Student: The target is an ABM domain-containing protein from an Actinomycetes bacterium: MSEPIVFISHHRVKPGKAEELKPLIAEIWSAMKTEKPRTLMNLAYVNEEGTEVAFMHAFADIEAMQLHWQGADERAQQAYEYIEPIRFEIYGAAGEQIVGGMRAEAAGGGATLTLWSEFVGGFLRLAPG

The starting nanobody is: QVQLQESGGGLVQAGGSLRLSCAASGGTSTIYAMAWFRQAPGKAREFAAGITMLLGRTDYEDSVKGRFTISRDNAKNTMYLQMNSLKPEDTAVYYCAASDTTKPPRLRELGGYDYWGKGTQVTVSS

Predicted complex (target, then binder):
């Protein structure tokens, strides 16, 4: 298996916004299932307290990730009413444009970006084996 | 090398509006963030508004929130600042700034911008 790229982001849910956020995410994620056929993982989870949401994405290569980022500004603008970024994590070689853009996004929101750039080993399996 | 050109400054009565533009040209570097800073005579250059280019996240200095709106048009490599309800204390030279660094600063931090325009004067009369 080639080295996959994983992007994980954590956001604070603004007070009183959790119940509106969930159906918005469900709608956006549903649309992306057909619009982003090369995105291997596109998940969202809310913590036990309803105060944070995590978004998780996986890609086979940089091209798939770049295709996923098309339209991300529109999706982020919809979400910014409900959430504020805390931390972003990029695993693997995401390329200079995405990494540089995400550094600016993290800095702009008072969030952090951590790069996990050295692959040590592992696999991504689409179904249980 | 990236060059920034501001326009849209001028003289306006208190309560009026102006729209500033900053066009980026030249160079091959990707711009990751842009901002407007302003400097009144005898004072330090201070942050007014900033925007991230990938996702469009904005930040504003408290005294301009609700009155100023920053936006961008990535197709034209241009940033705009719509300034409404202008006050005499908004009088300053407004500078466009842009960052191409791989470790960009927080939007408010002057030291992290690599390119600067020559500035455009905004004067608000009472």
């Amino acid at each position: 298996m080639s080295e996959p790229i994983v992007f994980i982001s954590h956001h604070r849910v603004k007070p009183g916004k959790a119940e509106e956020l969930k159906p918005l995410i469900a709608e956006i994620w549903s649309a992306m299932k057909t619009e982003k056929p090369r995105t291997l993982m596109n998940l969202a989870y809310v913590n036990e307290e309803g105060t944070e949401v995590a978004f998780m994405h996986a890609f086979a290569d940089i091209e798939a990730m770049q295709l996923h980022w098309q339209g991300a500004d529109e999706r982020a603008q919809q979400a910014y009413e409900y959430i504020e970024p805390i931390r972003f994590e990029i695993y693997g070689a995401a390329g200079e444009q995405i990494v540089g853009g995400m550094r600016a996004e993290a800095a702009g929101g008072g969030a952090t970006l951590t790069l996990w750039s050295e692959f040590v080993g592992g696999f991504l399996r689409l179904a249980p084996g | 090398q990236v060059q920034l050109q501001e326009s849209g400054g001028g003289l306006v009565q208190a309560g009026g509006s102006l729209r500033l533009s900053c066009a980026a040209s030249g160079g091959t570097s990707t711009i990751y963030a842009m901002a407007w800073f302003r400097q009144a005579p005898g004072k330090a250059r201070e942050f007014a508004a900033g925007i991230t280019m990938l996702l469009g996240r904005t930040d504003y200095e408290d005294s301009v929130k609700g009155r100023f709106t920053i936006s961008r048009d990535n197709a034209k490599n241009t940033m705009y600042l719509q300034m409404n309800s202008l006050k005499p204390e908004d009088t300053a030279v407004y500078y466009c700034a842009a960052s191409d660094t791989t470790k960009p600063p927080r939007l408010r931090e002057l030291g992290g911008y690599d390119y600067w325009g020559k500035g455009t004067q905004v004067t608000v009369s009472s």

How does it sit?

Tutor: All structures and outcomes here are computed predictions, not assay results. Numbering runs sequentially along each chain, with no antibody scheme.

In the binder's CDR2, L54 and L55 rest between target helices, while T52 and the loop's backbone hydrogen-bond to target E105. CDR1's Y32 lies over target Q97, G100 and G101, and CDR3 reaches target R103 and A104. Framework R72 forms a salt bridge with target D73.

Student: Each round is compared with the parent, the best design so far. What does the binder swap K103H do in CDR3?

Tutor: It is expected to make little difference, so the parent stays. Lysine has no lasting contact, and histidine settles against target R103 without apparent benefit.

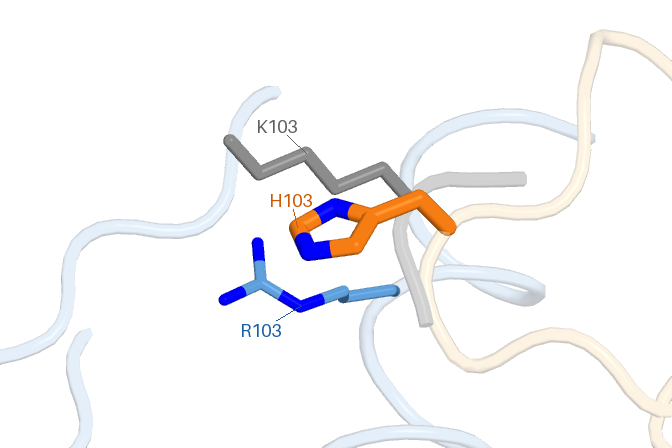
K103H is shown by target R103, with the old side chain gray, the new one orange and target residues blue. Throughout, dashed lines are the polar contacts of just the one model drawn; the description keeps to bonds found in a majority of the models.

Student: What about G56I in CDR2?

Tutor: That is expected to hurt badly. The glycine backbone hydrogen-bonds to target Q77, whereas the variant cannot be placed reliably. A side chain that branches near the backbone may fit this loop poorly.

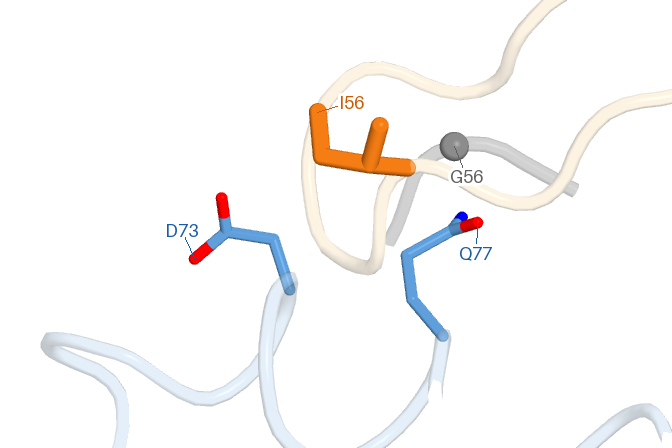
G56I is shown with target D73 and Q77.

Student: And Y32L, G56T and K103H together?

Tutor: They are expected to hurt a great deal. No dependable binding arrangement emerges to show what becomes of the Y32 and G56 contacts. Threonine branches like isoleucine, making it a suspect, but losing the aromatic ring could also matter.

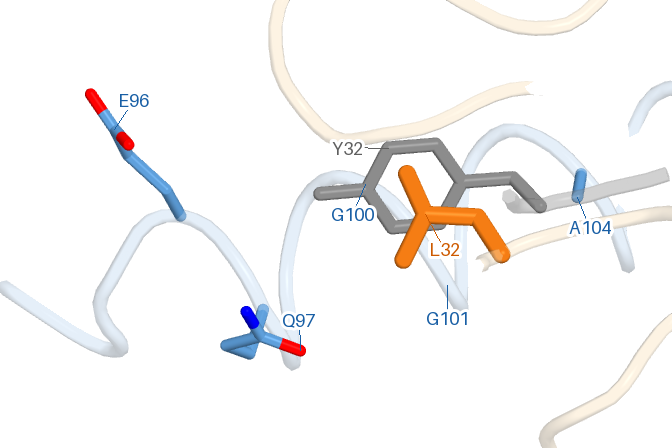
Y32L is shown with target E96, Q97, G100 and G101.

Student: How do L55F, G56R and L107F fare?

Tutor: This set is expected to help, and it becomes the parent. F55 keeps leucine's contacts with target A72, A76, M102 and E105 and adds the aromatic Y80. R56 preserves the backbone bond to target Q77 and takes over the salt bridge to target D73 from binder R72, so position 56 can accept a large side chain. In CDR3, F107 rests on target G108, which leucine only grazes. Any of the three could contribute.

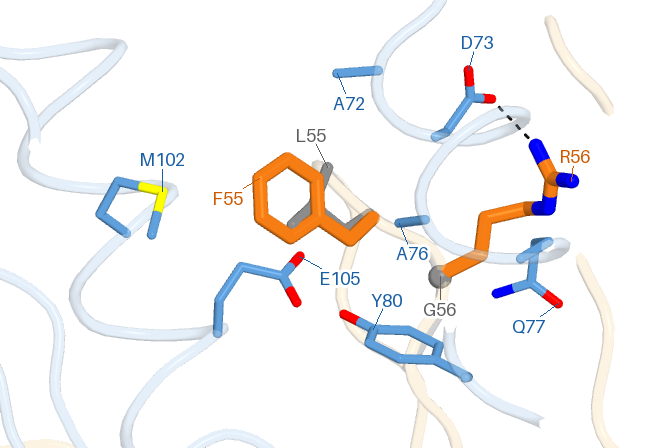
L55F and G56R are shown with target A72, D73, A76, Q77 and Y80.

Student: What happens with S29G and Y32H in CDR1?

Tutor: No real change is expected, and neither is kept. Position 29 only brushes target Q97 either way. Histidine covers the same patch as tyrosine and adds a hydrogen bond to the backbone of target G101, suggesting that another flat ring can serve here.

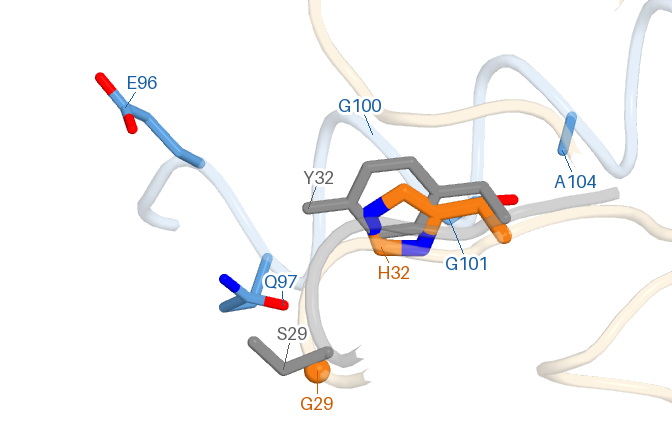
Y32H and S29G are shown with target Q97, G100 and G101.

Student: And Y32E with T52S?

Tutor: The pair is expected to hurt. Glutamate bonds to the backbone of target G101 but gives up packing against that residue and Q97. Serine retains threonine's bond to target E105. Reduced coverage by position 32 is a plausible cause, though the swaps are not separated.

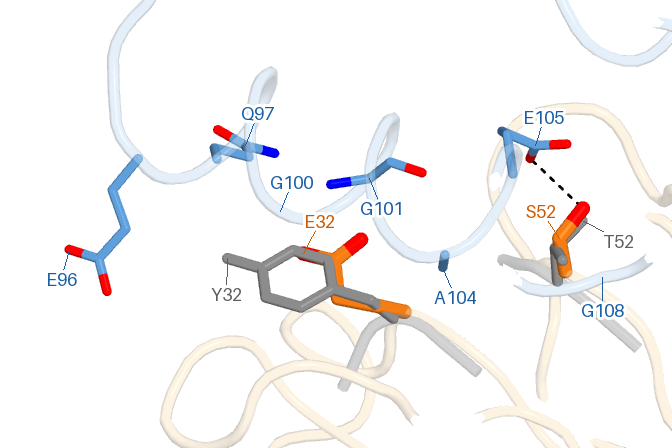
Y32E and T52S are shown with target Q97, G100, G101 and E105.

Student: What does P105L do in CDR3?

Tutor: It is expected to help greatly, and it is carried forward. Proline touches target R103 and A107, while leucine lies against A104 and A107. Those two alanines offer a small nonpolar patch on the helix, which leucine probably covers better.

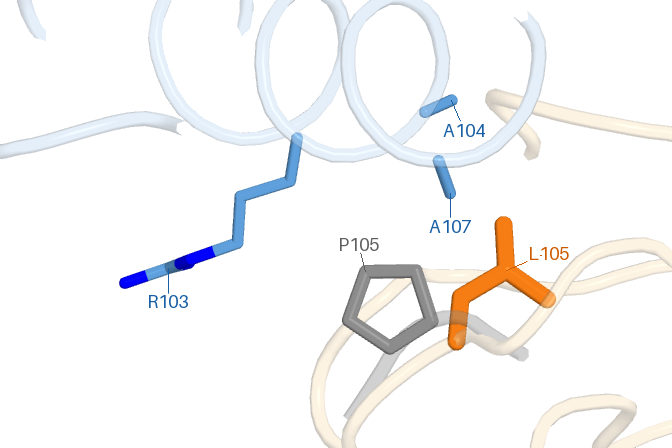
P105L is shown with target R103, A104 and A107.

Student: How about L54N with L105P?

Tutor: That is expected to hurt severely. The parent's L54 nestles against target W69, G101, M102 and E105, but this variant has no trustworthy placement. Proline undoes the previous gain, yet the earlier parent docks with it, so the lost placement points to polar asparagine in a largely nonpolar site.

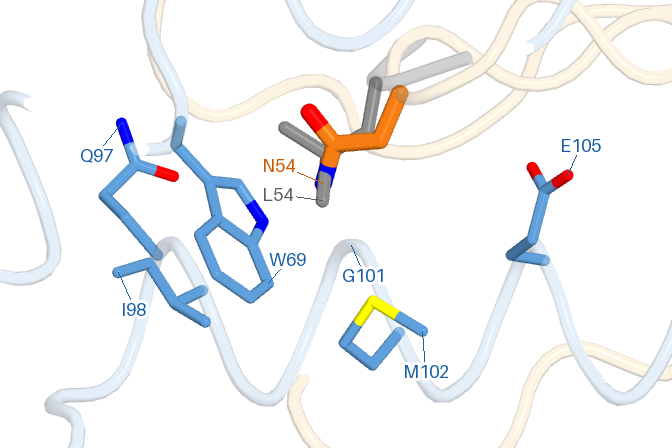
L54N is shown with target W69, G101, M102 and E105.

Student: And L54F, L105I and F107S?

Tutor: Together they are expected to hurt. F54 gains target I98 but loses M102. I105 keeps both target alanines and adds R103, while the small S107 no longer covers target G108. The cost could lie in altered shape or lost packing, and no single swap can be blamed.

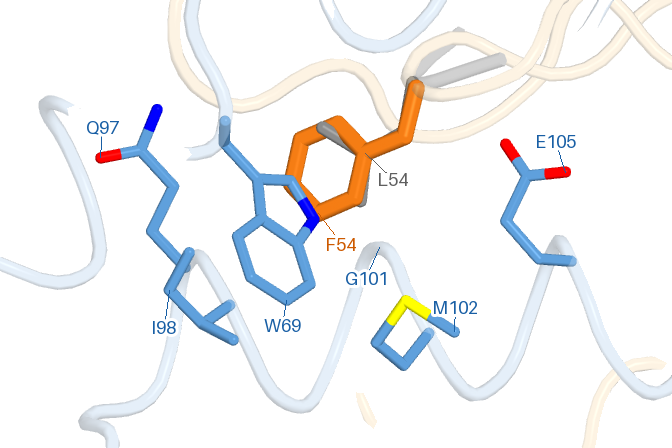
L54F is shown with target W69, I98, G101 and M102.

Student: What comes of Y32M, T52D and L105G?

Tutor: This round is expected to hurt heavily. The modelled complex is too uncertain to read new contacts from. By inference, aspartate puts a negative charge beside threonine's partner, target E105, while glycine removes leucine's packing and methionine removes the ring over the target glycines.

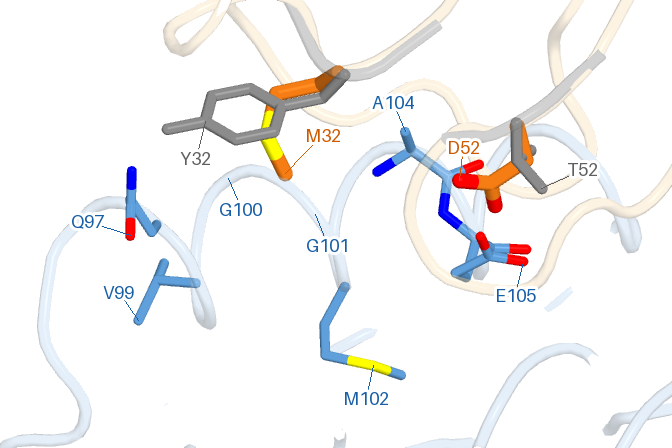
Y32M and T52D are laid onto the parent's pose near target Q97, G100, G101 and E105.

Student: What about Y32P, A33M and R56Y?

Tutor: They are expected to hurt a lot. Of tyrosine's packing partners, P32 keeps only target G100. Y56 loses arginine's salt bridge to target D73 and the backbone bond to Q77. M33 meets target A104 more fully than alanine does, apparently without making up for those losses.

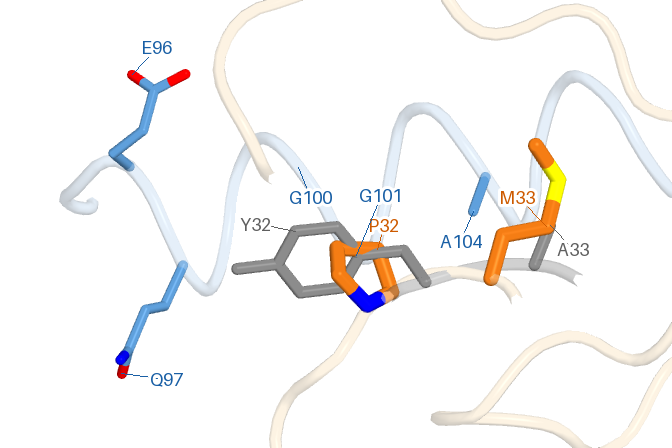
Y32P and A33M are shown with target Q97, G100, G101 and A104.

Student: And R56G with the CDR3 swaps S99A and T101L?

Tutor: The combination is expected to hurt sharply. Glycine keeps the backbone bond to target Q77 but loses the bridge to D73, although binder R72 resumes that pairing. L101 still packs against the helix but lacks threonine's hydrogen bond to the backbone of target G100. Position 99 makes no consistent contact either way, so the lost polar links are the likelier causes.

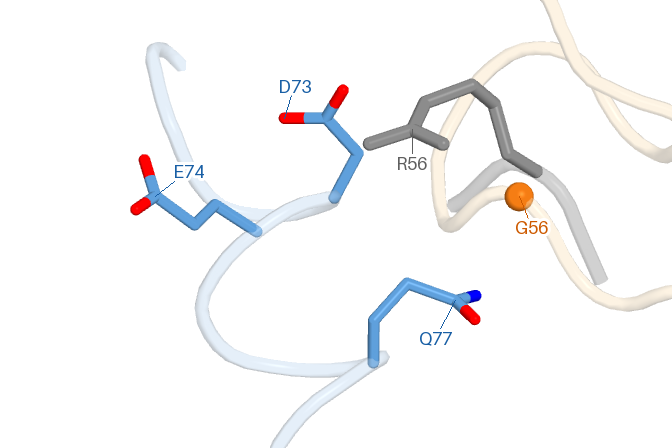
R56G is shown with target D73, E74 and Q77.

Student: What does R57N do in CDR2?

Tutor: It is expected to hurt, so the parent stands. Arginine stretches across target Y80, P85 and G109, whereas the shorter asparagine reaches only Y80.

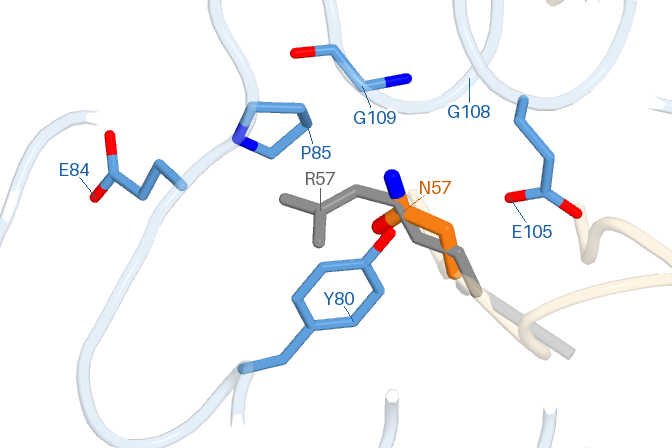
R57N is shown with target Y80, P85 and G109.

Student: And R57N together with P104Y in CDR3?

Tutor: That pair is expected to help, and both swaps are kept. N57 again touches only target Y80, and neither the parent's proline nor the new tyrosine holds a steady target contact. Since R57N alone is unfavorable, the gain traces to P104Y, at least alongside N57. The contacts do not explain it, though an effect on loop shape is possible.

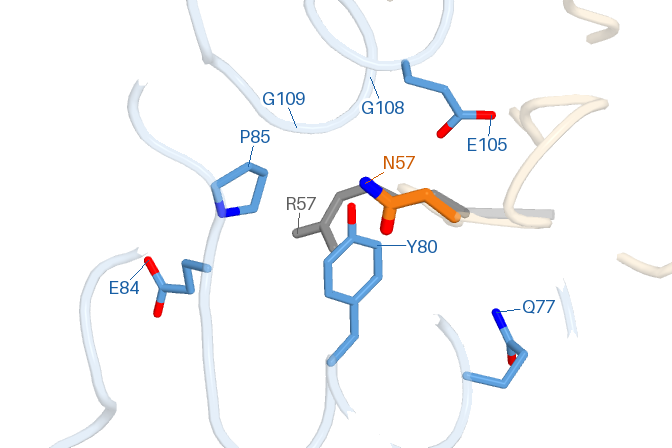
R57N is shown with target Q77, Y80, P85 and G109.

Student: How do Y32D, F55M and R56E fare?

Tutor: They are expected to hurt markedly, and no credible placement is found. The swaps remove two rings that lie against the target helices and replace the positive partner of target D73 with a negative charge. Repulsion and lost packing may both contribute.

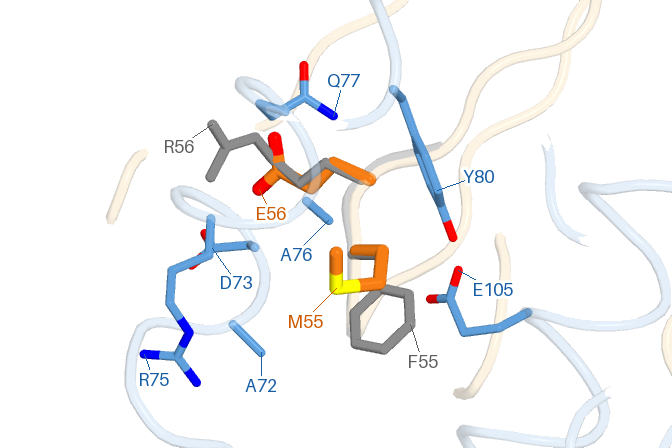
F55M and R56E are laid onto the parent's pose near target D73, A76, Q77 and Y80.

Student: Which design comes out best overall?

Tutor: The one carrying L55F, G56R, R57N, P104Y, P105L and L107F. Together these swaps are expected to help greatly relative to the start, and the interface is predicted with confidence.

Its sequence is: QVQLQESGGGLVQAGGSLRLSCAASGGTSTIYAMAWFRQAPGKAREFAAGITMLFRNTDYEDSVKGRFTISRDNAKNTMYLQMNSLKPEDTAVYYCAASDTTKYLRFRELGGYDYWGKGTQVTVSS

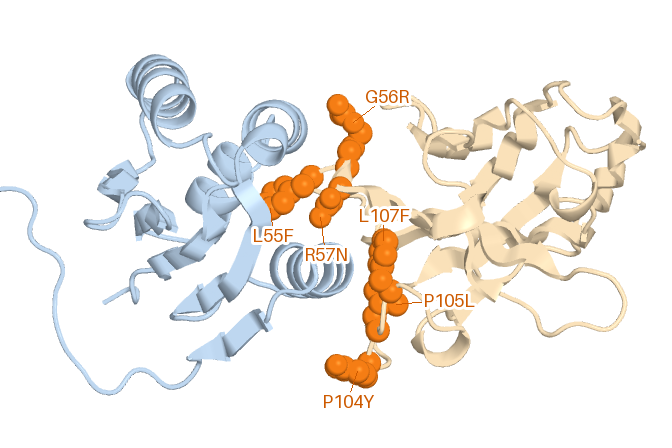
The whole final complex is shown with the target pale blue, the binder pale orange and side chains that differ from the start as orange spheres.

Student: So what does this target want from a binder?

Tutor: The predictions favor a nonpolar CDR2 core, with L54 against target W69 and M102, and F55 reaching target Y80. Around it, they favor a hydroxyl at binder position 52 for target E105, arginine at 56 for target D73, and backbone bonds to target Q77 and E105.

Along the helix bearing target G100 and G101, they favor a flat ring at binder position 32, a hydrogen-bonding threonine at 101, phenylalanine at 107 and, most clearly, leucine at 105 over target A104 and A107. Tyrosine at binder position 104 is favored for unclear reasons, while N57 shows no benefit of its own.

They disfavor isoleucine at binder position 56 and asparagine at 54. Less certainly, because those swaps come in groups, they also disfavor acidic residues at 32, 52 or 56 and small residues at 105 or 107.